User: The target is bacilliredoxin GK2368 from Geobacillus kaustophilus: MFQFQFPLYNDIVEQARREAVEAGFEELRTPEDVDAAFRRPGTTLVLINSVCGCAGGIARPAAAHAVHYDKRPDHLVTVFAGQDKEATARAREYFVGEPPSSPSFALLKDGKLCAMLHRHDIEGHEPVAVVQKLQALFDEYCEEV
The starting design is a 63-residue minibinder: QDHLAEFKRLVDRAESAEEGKRIFLISMQRVFRADRSPTSEEAEDVVAEMNEYLEEWLRRLAQ

Structure prediction before any mutation:
Amino acid sequence: MFQFQFPLYNDIVEQARREAVEAGFEELRTPEDVDAAFRRPGTTLVLINSVCGCAGGIARPAAAHAVHYDKRPDHLVTVFAGQDKEATARAREYFVGEPPSSPSFALLKDGKLCAMLHRHDIEGHEPVAVVQKLQALFDEYCEEV
Amino acid sequence: QDHLAEFKRLVDRAESAEEGKRIFLISMQRVFRADRSPTSEEAEDVVAEMNEYLEEWLRRLAQ
Repeated sequence: MFQFQFPLYNDIVEQARREAVEAGFEELRTPEDVDAAFRRPGTTLVLINSVCGCAGGIARPAAAHAVHYDKRPDHLVTVFAGQDKEATARAREYFVGEPPSSPSFALLKDGKLCAMLHRHDIEGHEPVAVVQKLQALFDEYCEEV
Repeated sequence: QDHLAEFKRLVDRAESAEEGKRIFLISMQRVFRADRSPTSEEAEDVVAEMNEYLEEWLRRLAQ
């Protein structure tokens, strides 16, 4: 009799990772991955991913839609709060002056934080409203493609 | 609130793997809805423990 070796929770986590990757976000699994990504010149949008309902119902769908825009970040990356804890903690060290929040988005330019959307900007809002907020940040900080 | 204890009680009464998995998904949603912190880390830890319990329960059910 074989055992179940893949817990249901791991499937939920893996789906959340897949959704971010399919939206074009590169996963950063270690602090070293974070440092390398944040060293890149230009604009970087960071999705702080989570298994919570507003991440799945709002943040990830909004991320997938927002990046189809004339002005968009040069780099798309993600850290997974609660799963890749060291990478998430390292990313948060770059978000100077901001409290920790997940799900959330951070927009960096040349390795420096420009703006964030926090959990309270996401939870309880329609996905289209979050897309509009992201694209407004892209208009402000990003170059037209 | 003790979401883990409630989850265990509900799962122990389940009669199928499908029912046990449904109880897990509902319980997970309740944990995240009740979470008032700006991050989800504590809620995720509770859900991970629920999952460990579900896995062991599913193994027993399969015997």
How does it sit on the target?

Reply: Its helix 2 lays K21, F24, L25 and M28 across target L8, Y9 and I12, and F32 against target V51 and C52. In the following loop, D35 and S37 engage target R119, while P38 and T39 run along target P100 to S102. On helix 3, S40 and E44 hydrogen-bond to target S50, D45 pairs with target K85, and V47 and N51 meet target Y9. Every structure and effect on binding here is computed, not measured.

User: Is predicted binding worse or better with L54F/E55Y?

Reply: Worse, so the starting design remains the baseline. On binder helix 3, L54 has no lasting target contact and E55 only grazes target L8. With both aromatics in place the binder cannot be positioned reliably, so contacts don't explain the loss.

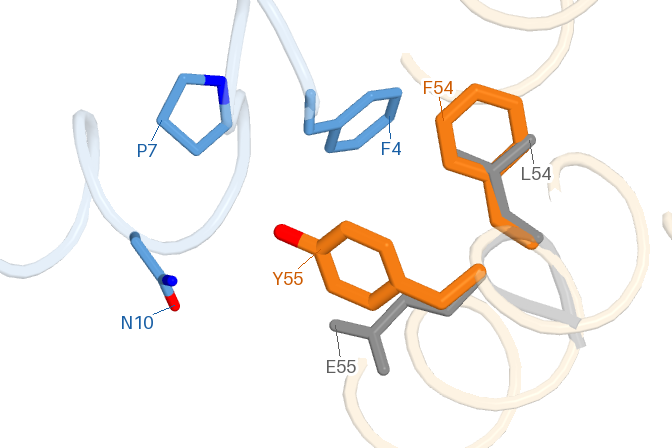
L54F/E55Y near target F4, P7 and N10, with the old binder overlaid on the new pose, old side chains gray, new ones orange and target residues blue. Throughout, dashed lines are the polar contacts of just the one model drawn; some don't hold up in repeat predictions, and the text doesn't count them.

User: Does T39Y/E44Y make this a better binder in the predictions?

Reply: No, a worse one. Binder T39 originally rests on target P100 and S101, while binder E44 bonds to target S50 and touches V51. The new pose is uncertain. Tyrosine may be too bulky at either position, but this trial cannot separate them.

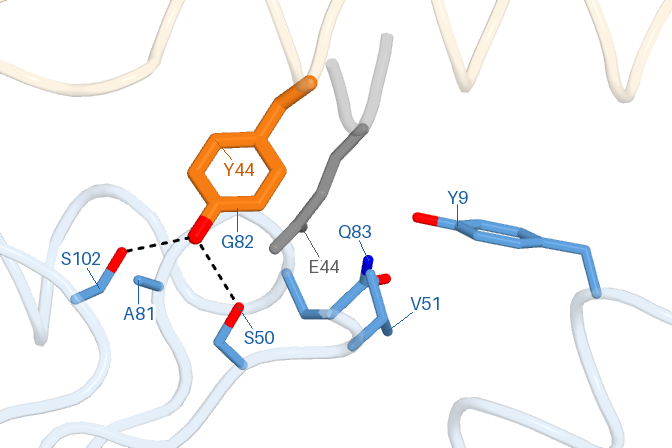
E44Y among target Y9, S50, V51 and Q83.

User: How would modelled binding shift if the binder took on D35N?

Reply: It would probably strengthen, and this becomes the baseline. The loop's salt bridge to target R119 gives way to a glancing contact, and binder S37 loses its backbone hydrogen bond to that arginine. Those losses don't explain a gain, though a neutral amide might let the loop settle more comfortably.

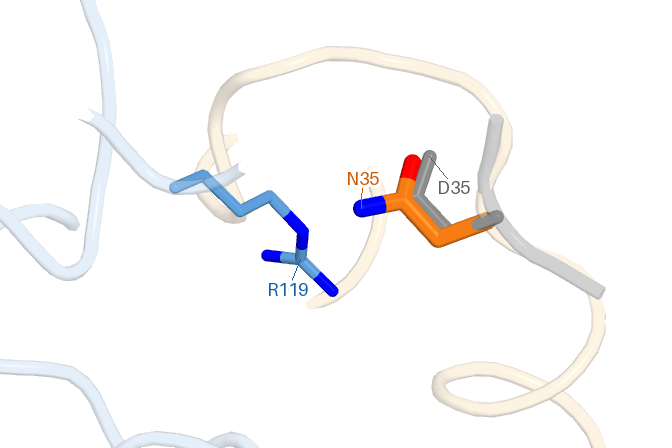
D35N beside target R119.

User: Should S37G/T39S go into the affinity-maturation round?

Reply: No; it seems to undermine predicted binding. Binder G37 recovers the backbone bond to target R119, and binder F24, N51 and L54 pick up target F6. However, S39 keeps only target S101, losing P100. The missing threonine methyl or glycine's flexibility could be the cost.

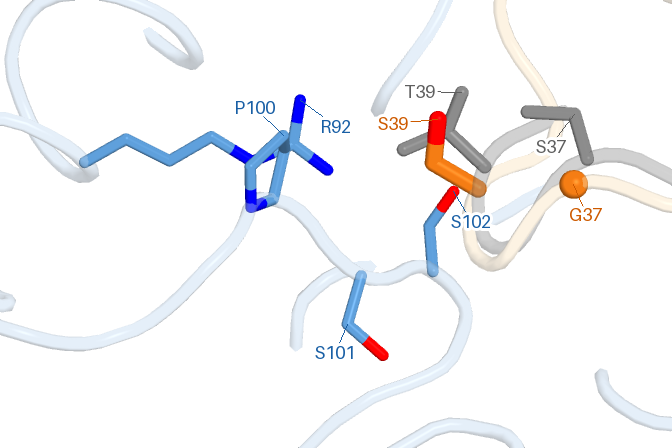
S37G/T39S with target R92, P100, S101 and S102.

User: True or false: S37D weakens predicted binding.

Reply: True, and by a lot. Binder S37 only brushes target R119, and with aspartate there the complex has no dependable pose. An acid near an arginine looks attractive, but this one may disturb the loop's shape.

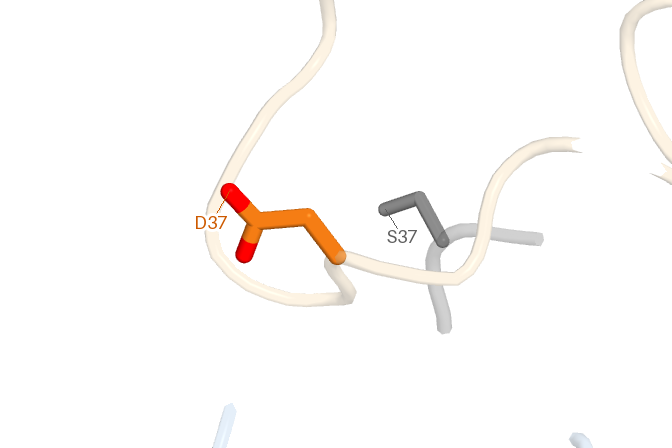
S37D, with no target residue close enough to draw.

User: Is computed binding worse or better with L25F/F32I?

Reply: Neither; it is about unchanged, and the baseline stays. On binder helix 2, L25 skims target I12, whereas F25 lies against target F6, P7 and I12. Binder I32 keeps target C52 but gives up V51, and binder E18 gains a hydrogen bond to target Q3. The gains and losses may cancel.

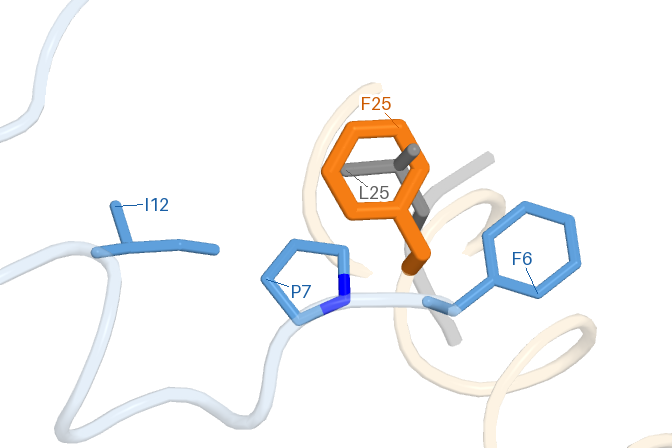
L25F with target F6, P7 and I12.

User: Is T39Y/N51Y expected to make a better binder?

Reply: No, a far worse one. In the baseline, binder T39 sits against target P100 and S101, and binder N51 against target Y9. The variant's contacts are too uncertain to read. Both trials containing T39Y fare badly, hinting that a ring fits poorly there, but neither tests it alone.

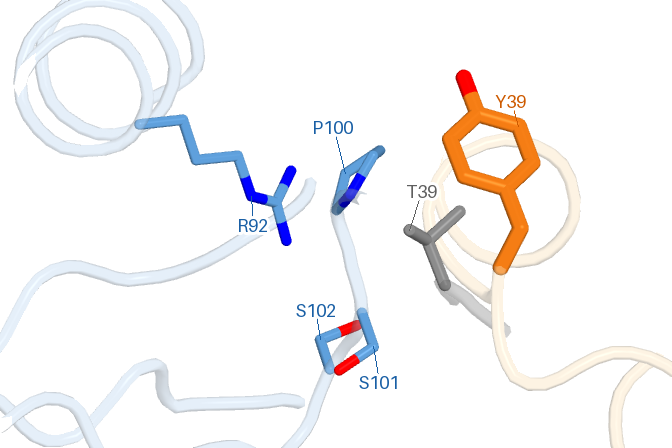
T39Y with target R92, P100, S101 and S102.

User: How would predicted binding shift with S40Y?

Reply: It would likely weaken sharply. Binder S40, at the start of helix 3, hydrogen-bonds to target S50 and S102, and its backbone also bonds to S102. No convincing pose emerges with tyrosine. Serine probably fits a tight polar spot that cannot hold a ring, even one carrying a hydroxyl.

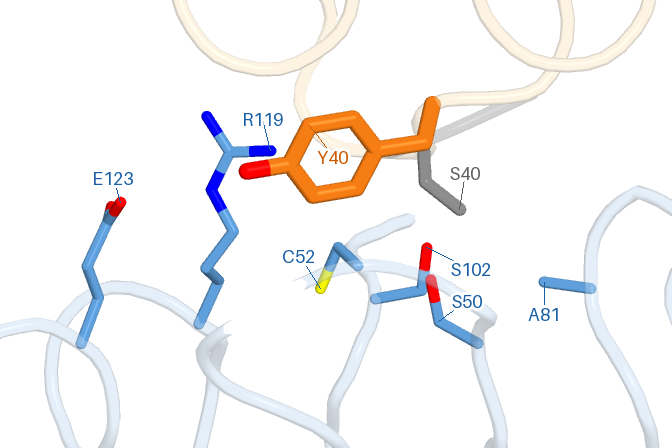
S40Y among target S50, C52, A81 and S102.

User: Should D45Y go into affinity maturation?

Reply: No; it appears to reduce modelled binding. On binder helix 3, D45 forms a salt bridge with target K85, while tyrosine finds no stable partner. Binder E41 also leaves target A81. New contacts elsewhere, including binder A17 and K21 on target F4, apparently don't make up for the lost charge pair.

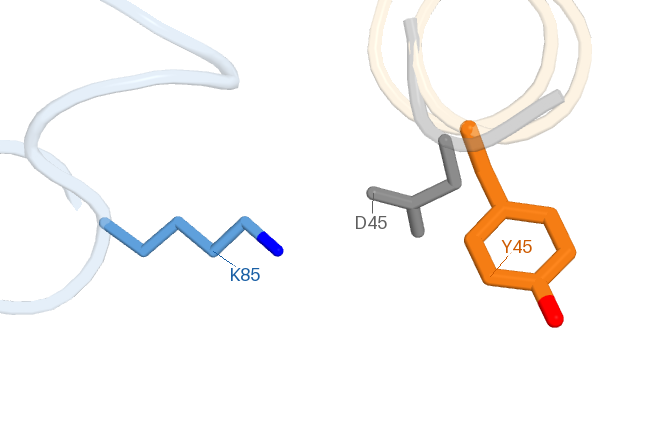
D45Y beside target K85.

User: True or false: K21R/N51S makes this a weaker binder in the predictions.

Reply: False, it is predicted to be stronger, and both swaps join D35N in the baseline. On helix 2, K21 leans on target L8. Arginine keeps that contact, adds target Q5 and F6, and hydrogen-bonds to the F6 backbone. Binder position 51 touches target Y9 either way. Arginine's broad, hydrogen-donating tip plausibly suits this target loop, though the swaps aren't tested separately.

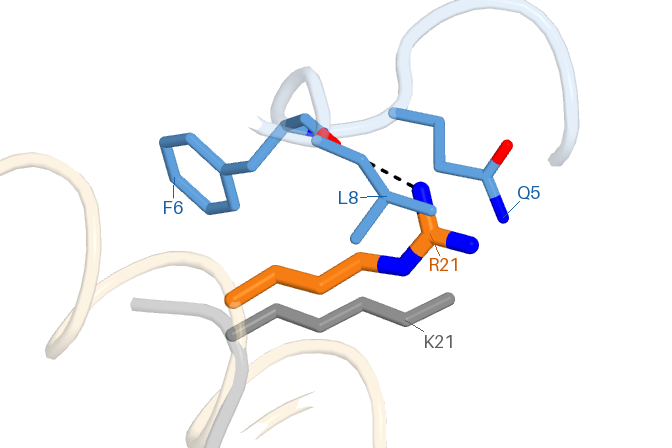
K21R with target Q5, F6 and L8.

User: Is modelled binding worse or better with E15K/R33E?

Reply: Neither, so the baseline stands. Binder positions 15, in a loop, and 33, in helix 2, make no persistent target contact before or after, which probably explains why reversing their charges matters little. Binder E41 gains a hydrogen bond to target S102 without evident benefit.

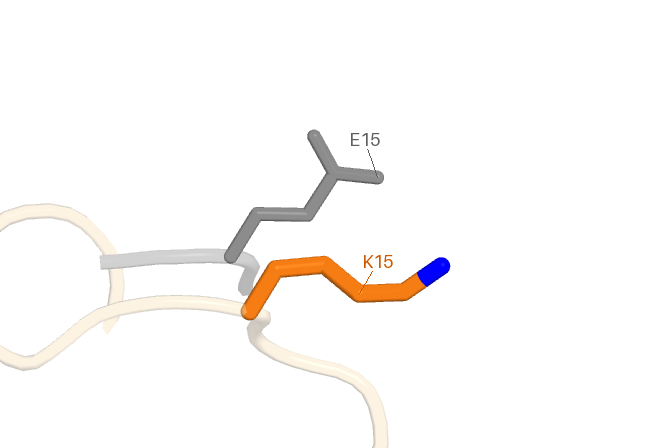
E15K, with no target residue near enough to show.

User: Does P38E/E49P make a better binder by computation?

Reply: Yes, it does, and both swaps enter the baseline. Binder E38 keeps proline's backbone-to-backbone hydrogen bond with target S102, and now also lies along target S101, R119 and H120, bonding to the H120 backbone. Binder position 49, in helix 3, has no steady contact either way. Binder E41 gains a bond to target S102, while binder E44 loses its bond to target S50. Glutamate's reach is the likelier explanation, but P49 could contribute by altering the helix.

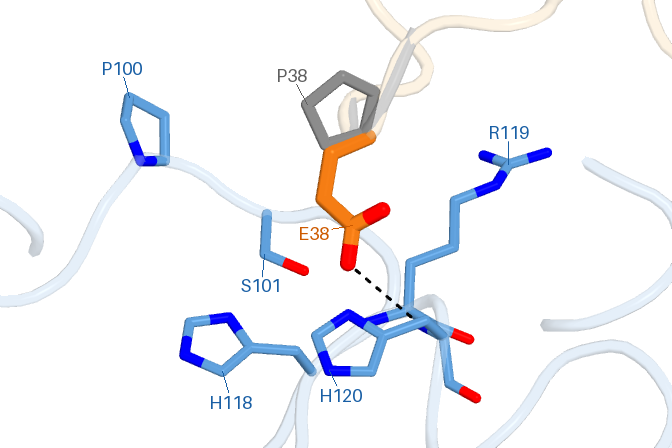
P38E with target S101, H118, R119 and H120.

User: How would computed binding shift if the binder took on R21K/N35D?

Reply: It would likely weaken a great deal. Binder K21 touches target F4 in place of arginine's hold on F6 and L8. Binder D35 restores the salt bridge to target R119, but binder D45 loses its own to target K85, and binder E18 and R22 leave target F6. Despite some new contacts, the interface seems to shift unfavorably, and either swap could contribute.

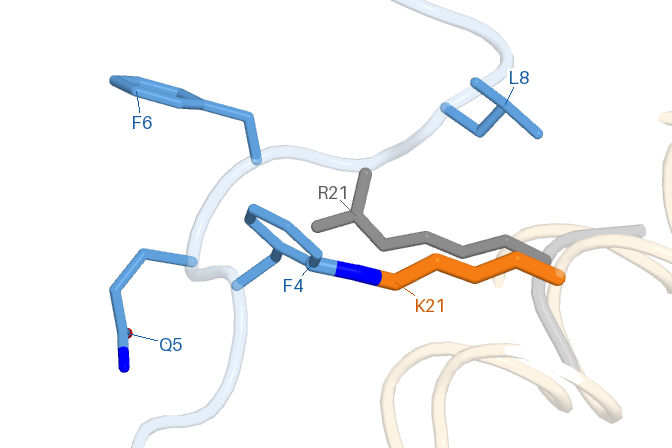
R21K with target F4, Q5, F6 and L8.

User: Should R21K/E38P go into the affinity-maturation round?

Reply: No; predicted binding falls steeply. Binder K21 still touches target F6 and L8 but lacks the bond to the F6 backbone. Binder P38 retains only its backbone bond with target S102, and binder E41 loses target A81 and S102. This fits a role for both long side chains in reaching the target's backbone, without showing which matters more.

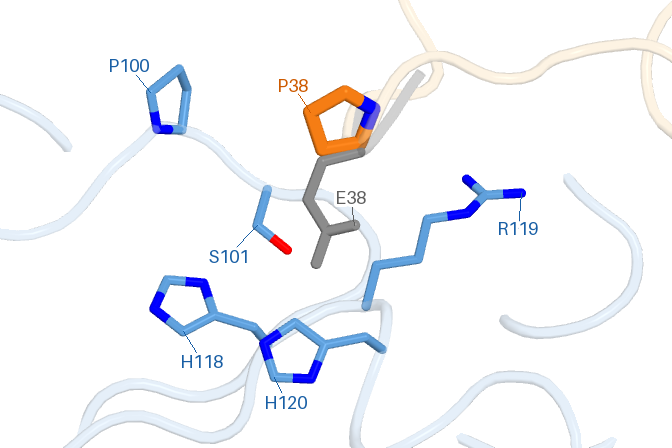
E38P with target S101, H118, R119 and H120.

User: True or false: S51G weakens modelled binding.

Reply: False; it barely shifts, and the baseline keeps S51. Glycine in binder helix 3 gives up most of serine's contact with target Y9, while binder L54 settles against target L8. Either the serine side chain adds little or the new contact compensates.

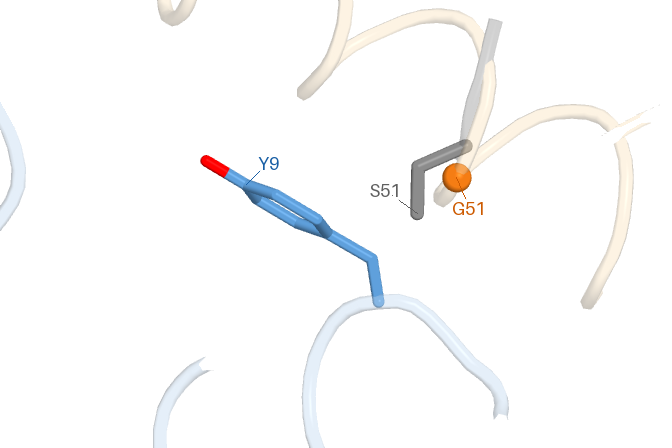
S51G beside target Y9.

User: Which design comes out best overall?

Reply: The one carrying K21R/D35N/P38E/E49P/N51S. It is predicted to bind far better than the start, with a confidently modelled interface.
Its sequence is: QDHLAEFKRLVDRAESAEEGRRIFLISMQRVFRANRSETSEEAEDVVAPMSEYLEEWLRRLAQ

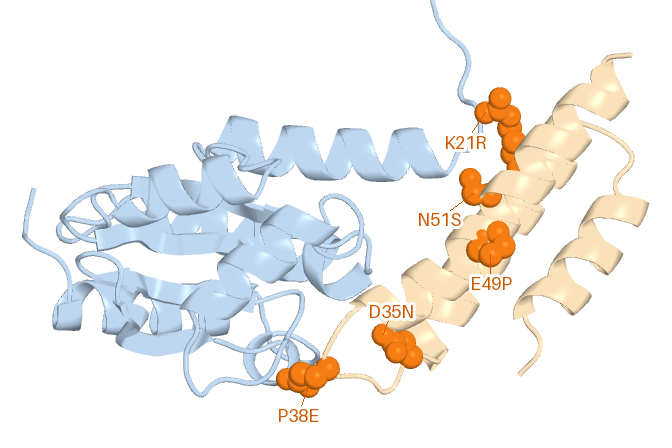
The whole final complex, with the target pale blue, the binder pale orange and side chains that differ from the start as orange spheres.

User: What does this target want from a binder?

Reply: The predictions favor a hydrophobic face on helix 2, with binder F24, L25 and M28 covering target F6, P7, Y9 and I12, and binder F32 on target V51 and C52. They also favor designs whose long polar side chains reach the target's backbone: binder R21 to target F6, and binder E38 to target H120. The evidence for those two comes from paired swaps.

Single swaps support neutral asparagine over aspartate at binder 35, a small serine at binder 40 for target S50 and S102, and an acid at binder 45 for target K85. In the final model, binder E41 also pairs with target R92, binder E44 bonds to target Y9 and Q83, and binder T39 rests on target P100 and S101. Binder 51 tolerates serine or glycine.

The predictions argue against tyrosine at binder 40 or 45 and aspartate at 37, and less directly against aromatics at 39, 44, 51, 54 and 55. They also discourage chasing contacts for their own sake, since the design fares better without the salt bridge from binder 35 to target R119.